Minibinder design against RNA polymerase subunit Rpo8

The target is DNA-directed RNA polymerase subunit Rpo8 from a Thermoprotei archaeon: MSIRVKCSVKDMQRSYIPNVYIAEMDCGDVRIKMDIHEEVRTFDPGDDVAVVISKEVPSYKEGVDYVATGYVVTFRDLENSRRKMIVSLWGFVVVMEAPSELFTEFSPMDKVYMKISKE

The starting minibinder has 68 residues: GEEKIKLIKQVENIYFYYDEDNDIYLVVFKFDLENGLETLVKSGYPYLKTREDLIKYAKDMLDIEVVN

The predicted pose of the binder on its target:
């Protein structure tokens, strides 16, 4: 009951939300766009990261890994059997675009954990 | 005072509001429950300072067109 992808951080730009950046990640067949507060930003463009979204508490390195909890909000259908899964991490939005099959174990209102670790 | 939250647009369970009292714009997520919609209050919401910022955020982050 987890999604695990390897990503390259492609972009980090200021958000329209104060003190927040929007990170963009290329994970092959998966793309991630996410809000991240400047005070907890632990990765930069050019970094390779492992991204986990799980319904269970992940193992993590305290002080090193980005870890947050939140809820699956909704899904938006796209062309070619792709979907966007929208997650809210205490108001910080994560949008994961992937083939719809990746999300079969996830539903709106599911509590989830997100971990991002540098590789 | 009275709650002065004005709905700008709704797409599925994503609501775009203007909060008159605080002069800010909100992106609010709600869930269908057996007894109605509930706001996920404890998770917080994105808030934007201007209508233009809301429109840009909705398009850039969520791929949603919010009109002026």
């Amino acid at each position: 009951m987890s999604i695990r992808v390897k990503c390259s951080v492609k972009d980090m730009q200021r958000s329209y939300i104060p003190n927040v950046y929007i990170a963009e990640m290329d994970c092959g067949d998966v793309r991630i766009k996410m809000d991240i507060h400047e005070e907890v930003r632990t990765f930069d463009p050019g970094d390779d990261v492992a991204v986990v979204i799980s319904k269970e508490v992940p193992s993590y390195k305290e002080g090193v890994d980005y870890v947050a909890t939140g809820y699956v909000v909704t899904f938006r259908d796209l062309e070619n059997s792709r979907r966007k899964m929208i997650v809210s991490l205490w108001g910080f939005v994560v949008v994961m675009e992937a083939p719809s099959e990746l999300f079969t174990e996830f539903s709106p209102m599911d509590k989830v954990y997100m971990k991002i670790s540098k590789e | 005072g009275e709650e002065k939250i004005k709905l700008i647009k709704q797409v599925e369970n994503i609501y775009f509001y203007y909060d008159e009292d605080n002069d800010i714009y909100l992106v609010v997520f709600k869930f269908d429950l057996e007894n109605g919609l509930e706001t996920l209050v404890k998770s917080g919401y994105p808030y934007l300072k201007t209508r233009e910022d809301l429109i840009k955020y909705a398009k850039d982050m969520l791929d949603i067109e919010v009109v002026n």

The site spans target strands carrying Asp35, Tyr71, Val73 and Val93, and loops carrying Tyr16, Ile17, Trp90 and Met109. All structures and outcomes here are model predictions, not experimental results. Each step edits the reference, the best design so far, and is compared with it. Edits carry forward only where stated.

Step 1 is Y57E, in the binder's third helix, where Tyr57 lies against target Tyr16 and Ile17 and hydrogen-bonds to target Asp35. Predicted affinity is far lower. The variant cannot be placed reliably, but glutamate probably sacrifices ring packing and repels the aspartate.

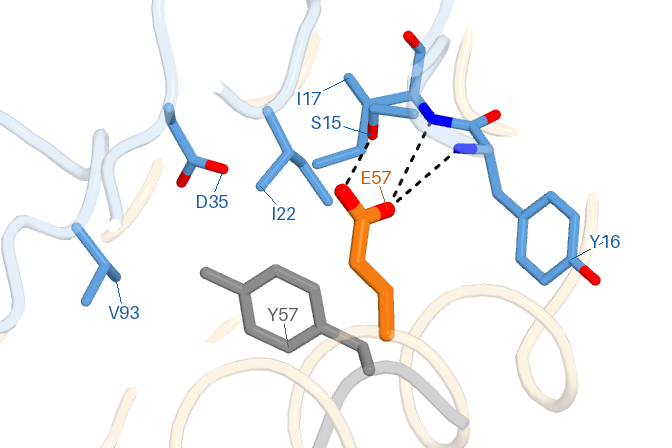
Y57E, with the old side chain gray, the new one orange, and target residues including Tyr16, Ile17 and Asp35 blue. Throughout, dashed lines are the polar contacts of just the one model drawn; a bond that most other predictions lack is treated as absent in the text.

Step 2 combines S43I and L62Y. Binder Ser43 makes backbone hydrogen bonds with target Trp90 and Gly91, while Leu62 contacts target Ile86 and, through its backbone, Arg76. Computed binding goes down sharply, leaving the geometry uncertain. Either larger side chain might crowd the interface.

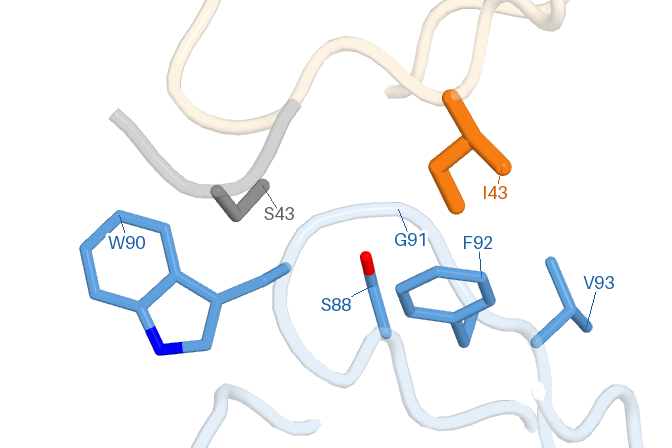
S43I, overlaid on the earlier pose, near target Trp90 and Gly91.

Step 3 pairs D53Q with I64T. Binder Asp53 rests against target Tyr16, and Ile64 against target Arg76. The pair is strongly disfavored by the calculation. No dependable complex emerges, and the effects of the two edits cannot be separated.

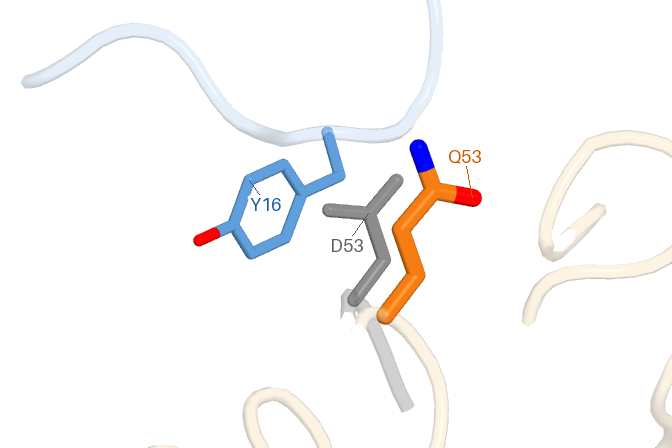
D53Q beside target Tyr16.

Step 4 makes D32L and D63E. Binder Asp32 grazes target Met109, while Asp63 forms a salt bridge with target Lys84 and a backbone hydrogen bond to Arg76. Predicted affinity is much lower, with no clear binding mode. The lost charge at 32 or the added length at 63 could be responsible.

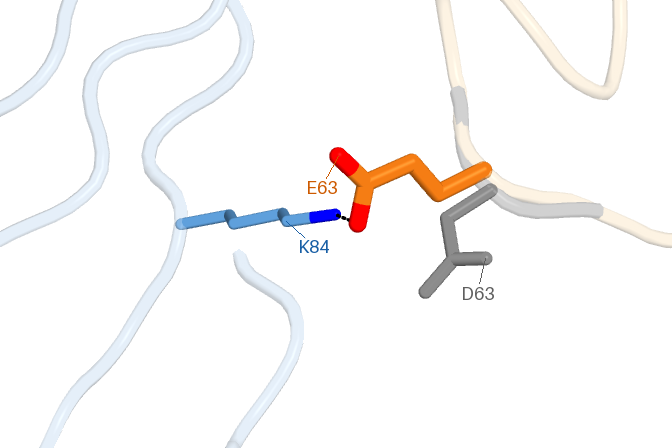
D63E beside target Lys84.

Step 5, N13L, changes a binder loop residue that hydrogen-bonds to target Thr74 and the backbone of Val73. The edit is computed to be highly unfavorable. Its placement is unresolved, but a leucine side chain cannot form hydrogen bonds, which plausibly explains the loss.

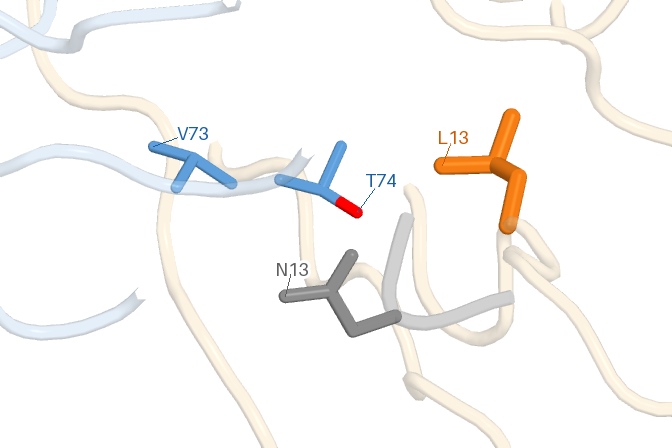
N13L, overlaid on the earlier pose, near target Val73 and Thr74.

Step 6 joins F29L and Y57F. Binder Phe29 covers target Val73, Ser88 and Val93, and Tyr57 bonds to target Asp35. Computed binding goes down steeply, and the new contacts are uncertain. Losing either the ring at 29 or the hydroxyl at 57 may be costly.

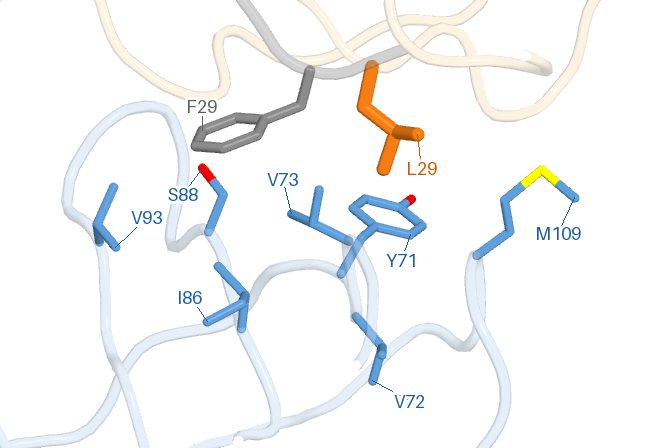
F29L among target Val73, Ser88 and Val93.

Step 7 tries F29V with L40I, changing the same ring and a second-helix leucine that touches target Tyr71. Predicted affinity is far lower, without a trustworthy structure. Valine may underfill the hydrophobic patch, or the beta-branched isoleucine may suit the helix poorly.

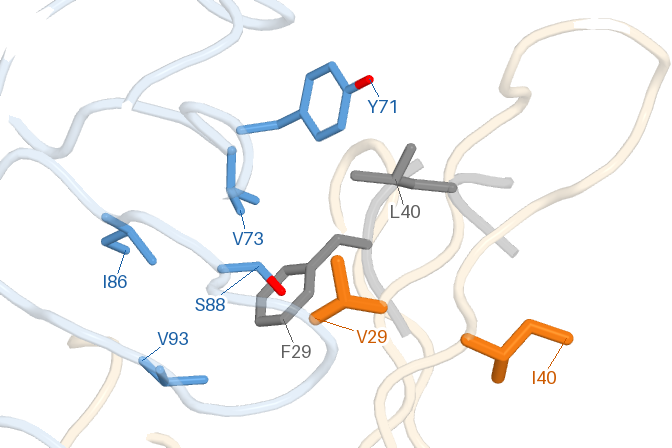
F29V and L40I near target Tyr71, Val73 and Val93.

Step 8, K56A, shortens a third-helix lysine lying against target Tyr16. Computed binding is essentially unchanged. Alanine still reaches the tyrosine, suggesting that the long, charged side chain is dispensable. Elsewhere, binder Ser43 loses its backbone bonds to target Trp90 and Gly91.

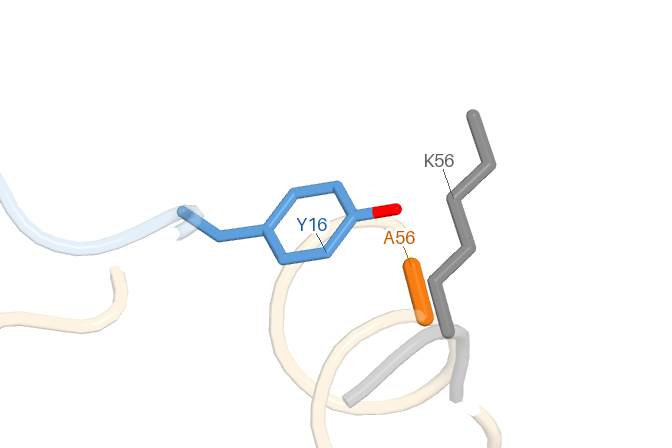
K56A beside target Tyr16.

Step 9 combines L40F and Y57F, at the binder's contacts with target Tyr71 and with Tyr16, Ile17 and Asp35, respectively. The pair is disfavored by the calculation, and its docking is uncertain. As in step 6, the missing hydroxyl is a possible cause, but the accompanying edit prevents a firm conclusion.

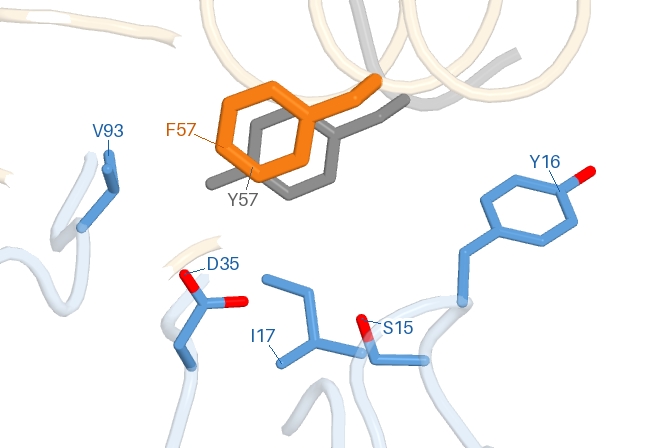
Y57F near target Tyr16, Ile17 and Asp35.

Step 10 is Y45Q, in a binder loop where tyrosine only brushes target Gly91. Predicted affinity is much higher, and this becomes the reference. Glutamine makes equally little contact, but binder Ile14, Phe29 and Phe31 gain packing with target Val73, Gly91 and Tyr71, respectively. Binder Ser43 loses its backbone bonds, and Asp60 its packing against target Tyr16. The benefit may come from the binder settling differently on the site.

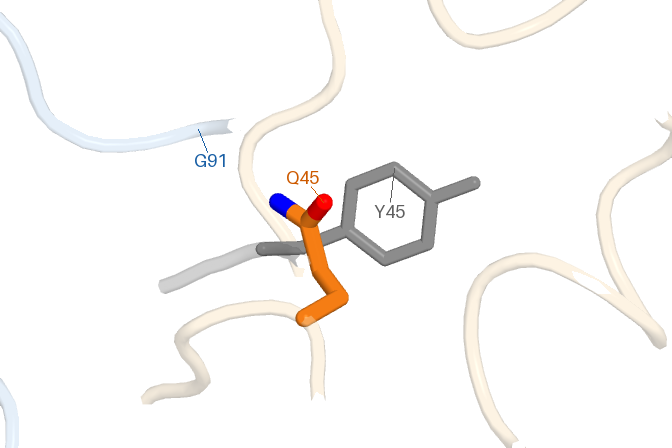
Y45Q near target Gly91, with the two binders superposed.

Step 11, F31D, replaces a first-helix ring that now touches target Tyr71 and Met109. Predicted affinity stays about level. Aspartate keeps both contacts, and binder Asp32 gains a hydrogen bond to target Ser88, so the ring appears unnecessary.

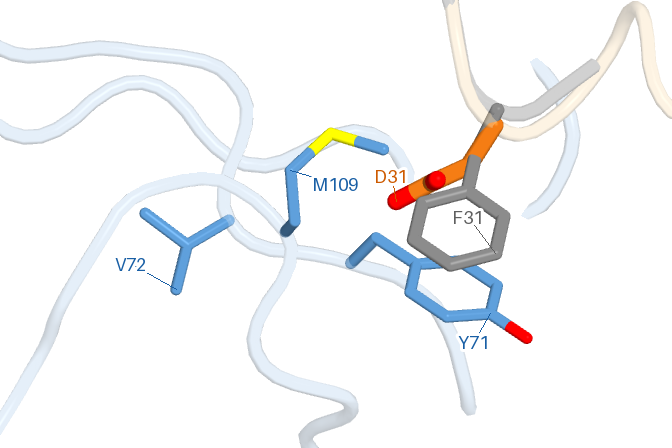
F31D near target Tyr71 and Met109.

Step 12, D32E, lengthens a binder residue that skims target Ser88, Trp90 and Gly91. Computed binding goes down a long way. Glutamate instead grazes target Met109, while binder Phe31 and Leu33 pick up target Val72 and Met109. The first helix may shift, though these contacts hardly explain so large a loss.

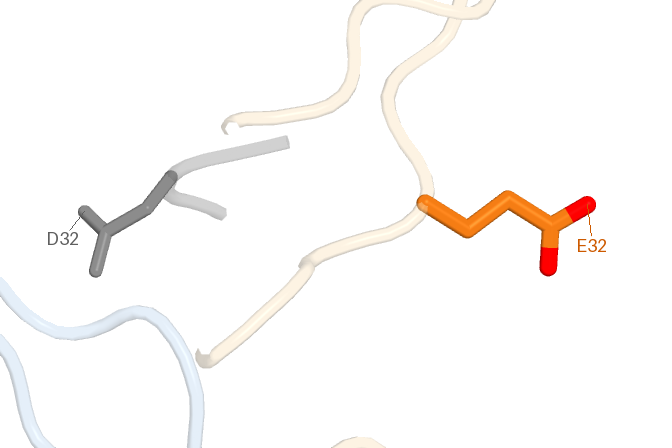
D32E with the two binders superposed and no target residue close enough to draw.

Step 13 makes F31L and M61A. Binder Phe31 meets target Tyr71 and Met109, while Met61 nestles among target Ile22, Lys33, Met34, Asp35 and Val93. The combination is computed to be very unfavorable and yields no reliable arrangement. Since position 31 tolerates aspartate, the gap left by methionine is the likelier cause, although it is not tested alone.

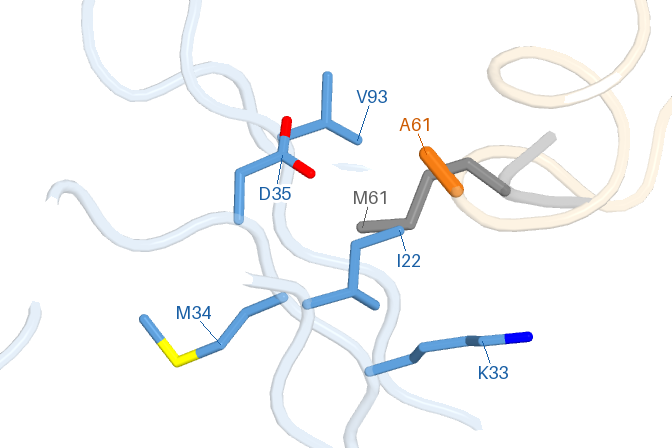
M61A among target Ile22, Lys33, Met34, Asp35 and Val93.

Step 14 pairs Y57L with D60H. Binder Tyr57 hydrogen-bonds to target Asp35, and Asp60 to target Tyr16 and, through its backbone, Lys33. Predicted affinity is far lower. Leucine keeps contact with target Tyr16 and Ile17 but not Asp35, and histidine merely leans on Lys33. The lost hydrogen bonds probably outweigh a new salt bridge from binder Glu12 to target Arg76.

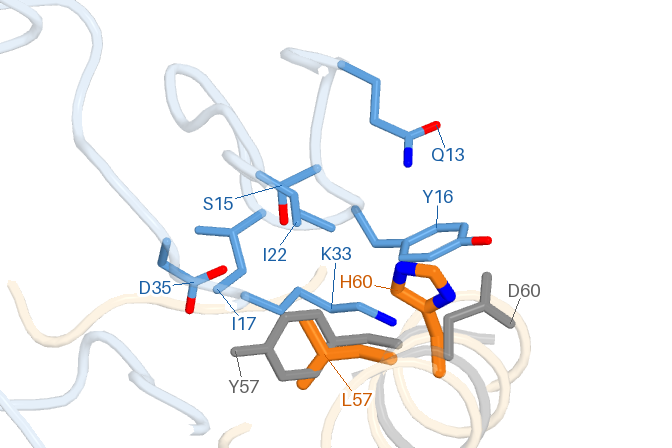
Y57L and D60H near target Tyr16, Lys33 and Asp35.

Step 15, N35Y, changes a first-helix asparagine with no lasting target contact. The edit is favored by the calculation and joins the reference. Tyrosine has no consistent partner in this model either, so the contacts leave the gain unexplained.

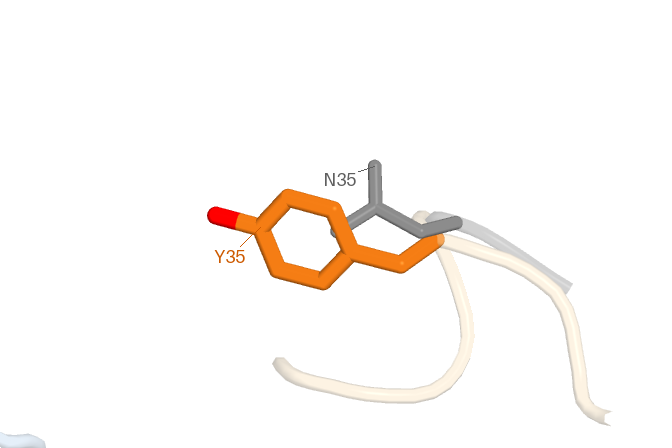
N35Y, with no target residue close enough to draw.

Step 16 combines Q45Y, restoring the starting residue, with D60E. Binder Gln45 lightly touches target Trp90 and Gly91, and Asp60 now shows only its backbone bond to target Lys33. Computed binding goes up, and both edits carry forward. Binder Tyr45 lies against target Trp90 and Gly91, and binder Asp32 and Leu40 also reach that tryptophan. Glu60 keeps the backbone bond and adds packing and a hydrogen bond with target Tyr16. Its longer reach, better enclosure of the tryptophan, or both may help.

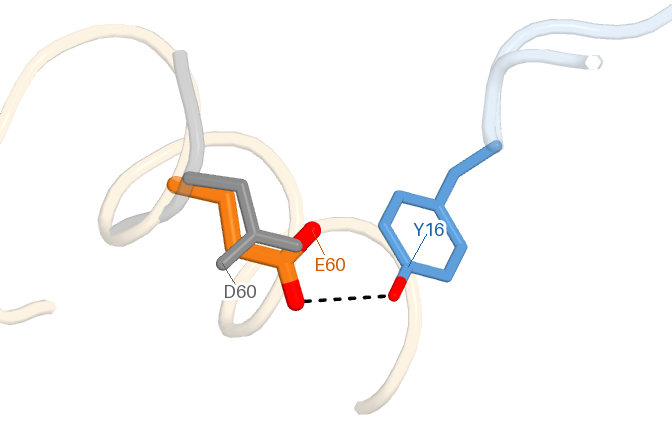
D60E beside target Tyr16.

Step 17 applies F31D to this reference, where the ring still meets target Tyr71 and Met109. Computed binding hardly moves. Aspartate retains both neighbors, again suggesting a tolerant position, although binder Asp63 loses its salt bridge to target Lys84.

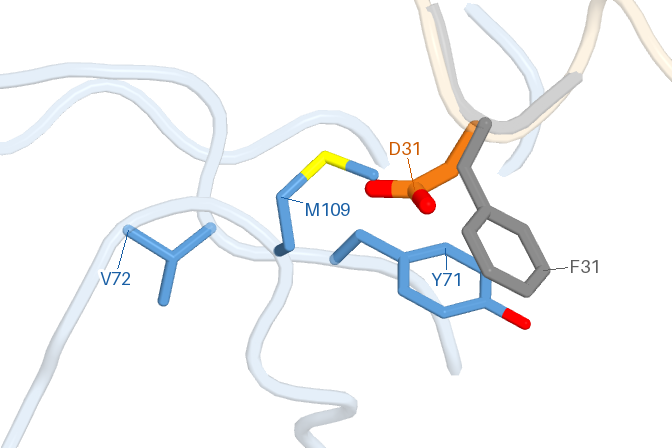
F31D near target Tyr71, Val72 and Met109.

Step 18, K4N, changes a binder loop lysine with no persistent target contact. Predicted affinity is about the same. Asparagine also finds no steady partner, as expected outside the interface.

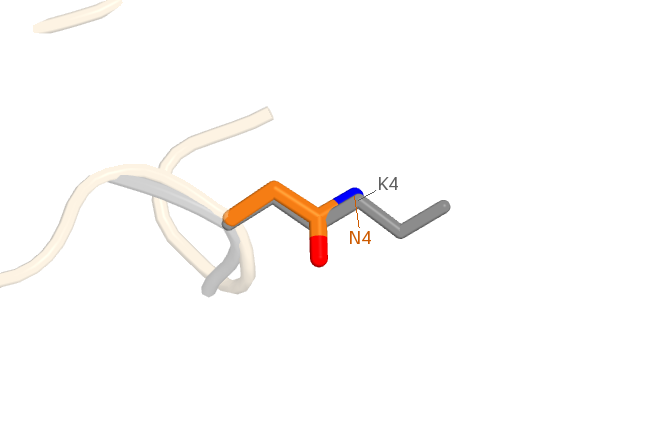
K4N, with no target residue close enough to draw.

Step 19 makes I14Y and Y47N. Binder Ile14, in the second strand, touches target Val73, and loop residue Tyr47 rests on target Pro18. The pair is computed to be unfavorable. Tyr14 keeps its contact, but Asn47 only brushes target Ile17 and Pro18. Binder Phe29 trades target Gly91 and Val93 for Tyr71, and Glu12 loses its hydrogen bond to target Thr74. Added bulk at 14 or weaker packing at 47 could account for the decline.

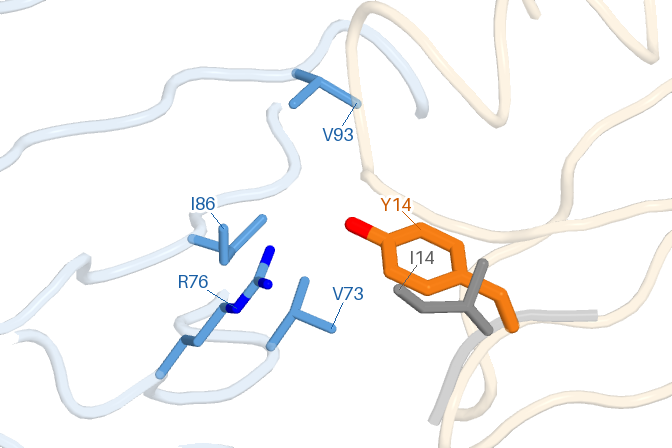
I14Y near target Val73, Arg76, Ile86 and Val93.

The best design overall comes from step 16: GEEKIKLIKQVENIYFYYDEDNDIYLVVFKFDLEYGLETLVKSGYPYLKTREDLIKYAKEMLDIEVVN

It differs from the start only by N35Y and D60E, since Y45Q is reversed. Its predicted affinity is far higher, and in its confidently modelled interface binder Tyr35 also lies against target Trp90.

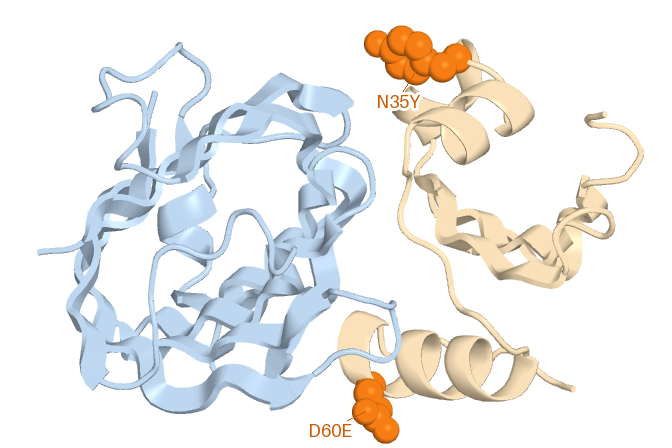
The final complex, with the target pale blue, the binder pale orange and side chains that differ from the start as orange spheres.

Against this target, the predictions favor a third helix that combines packing with hydrogen bonds: binder Tyr57 facing target Asp35, Glu60 reaching target Tyr16, and Met61 filling the space by target Ile22 and Val93. Around target Val73 they favor polar Asn13 beside hydrophobic Ile14 and Phe29 on the binder. Around target Trp90, the best model places binder tyrosines at 35 and 45, leucine at 40 and a short aspartate at 32, though the preference at 45 may depend on the other edits. Support for positions 14, 29, 40, 60 and 61 comes only from paired edits and modelled contacts. Binder positions 4, 31 and 56 tolerate the single edits tried. The calculations argue against acidic side chains at 57, leucine at 13 and glutamate at 32, and more tentatively against removing the hydroxyl at 57 or shrinking 29 or 61.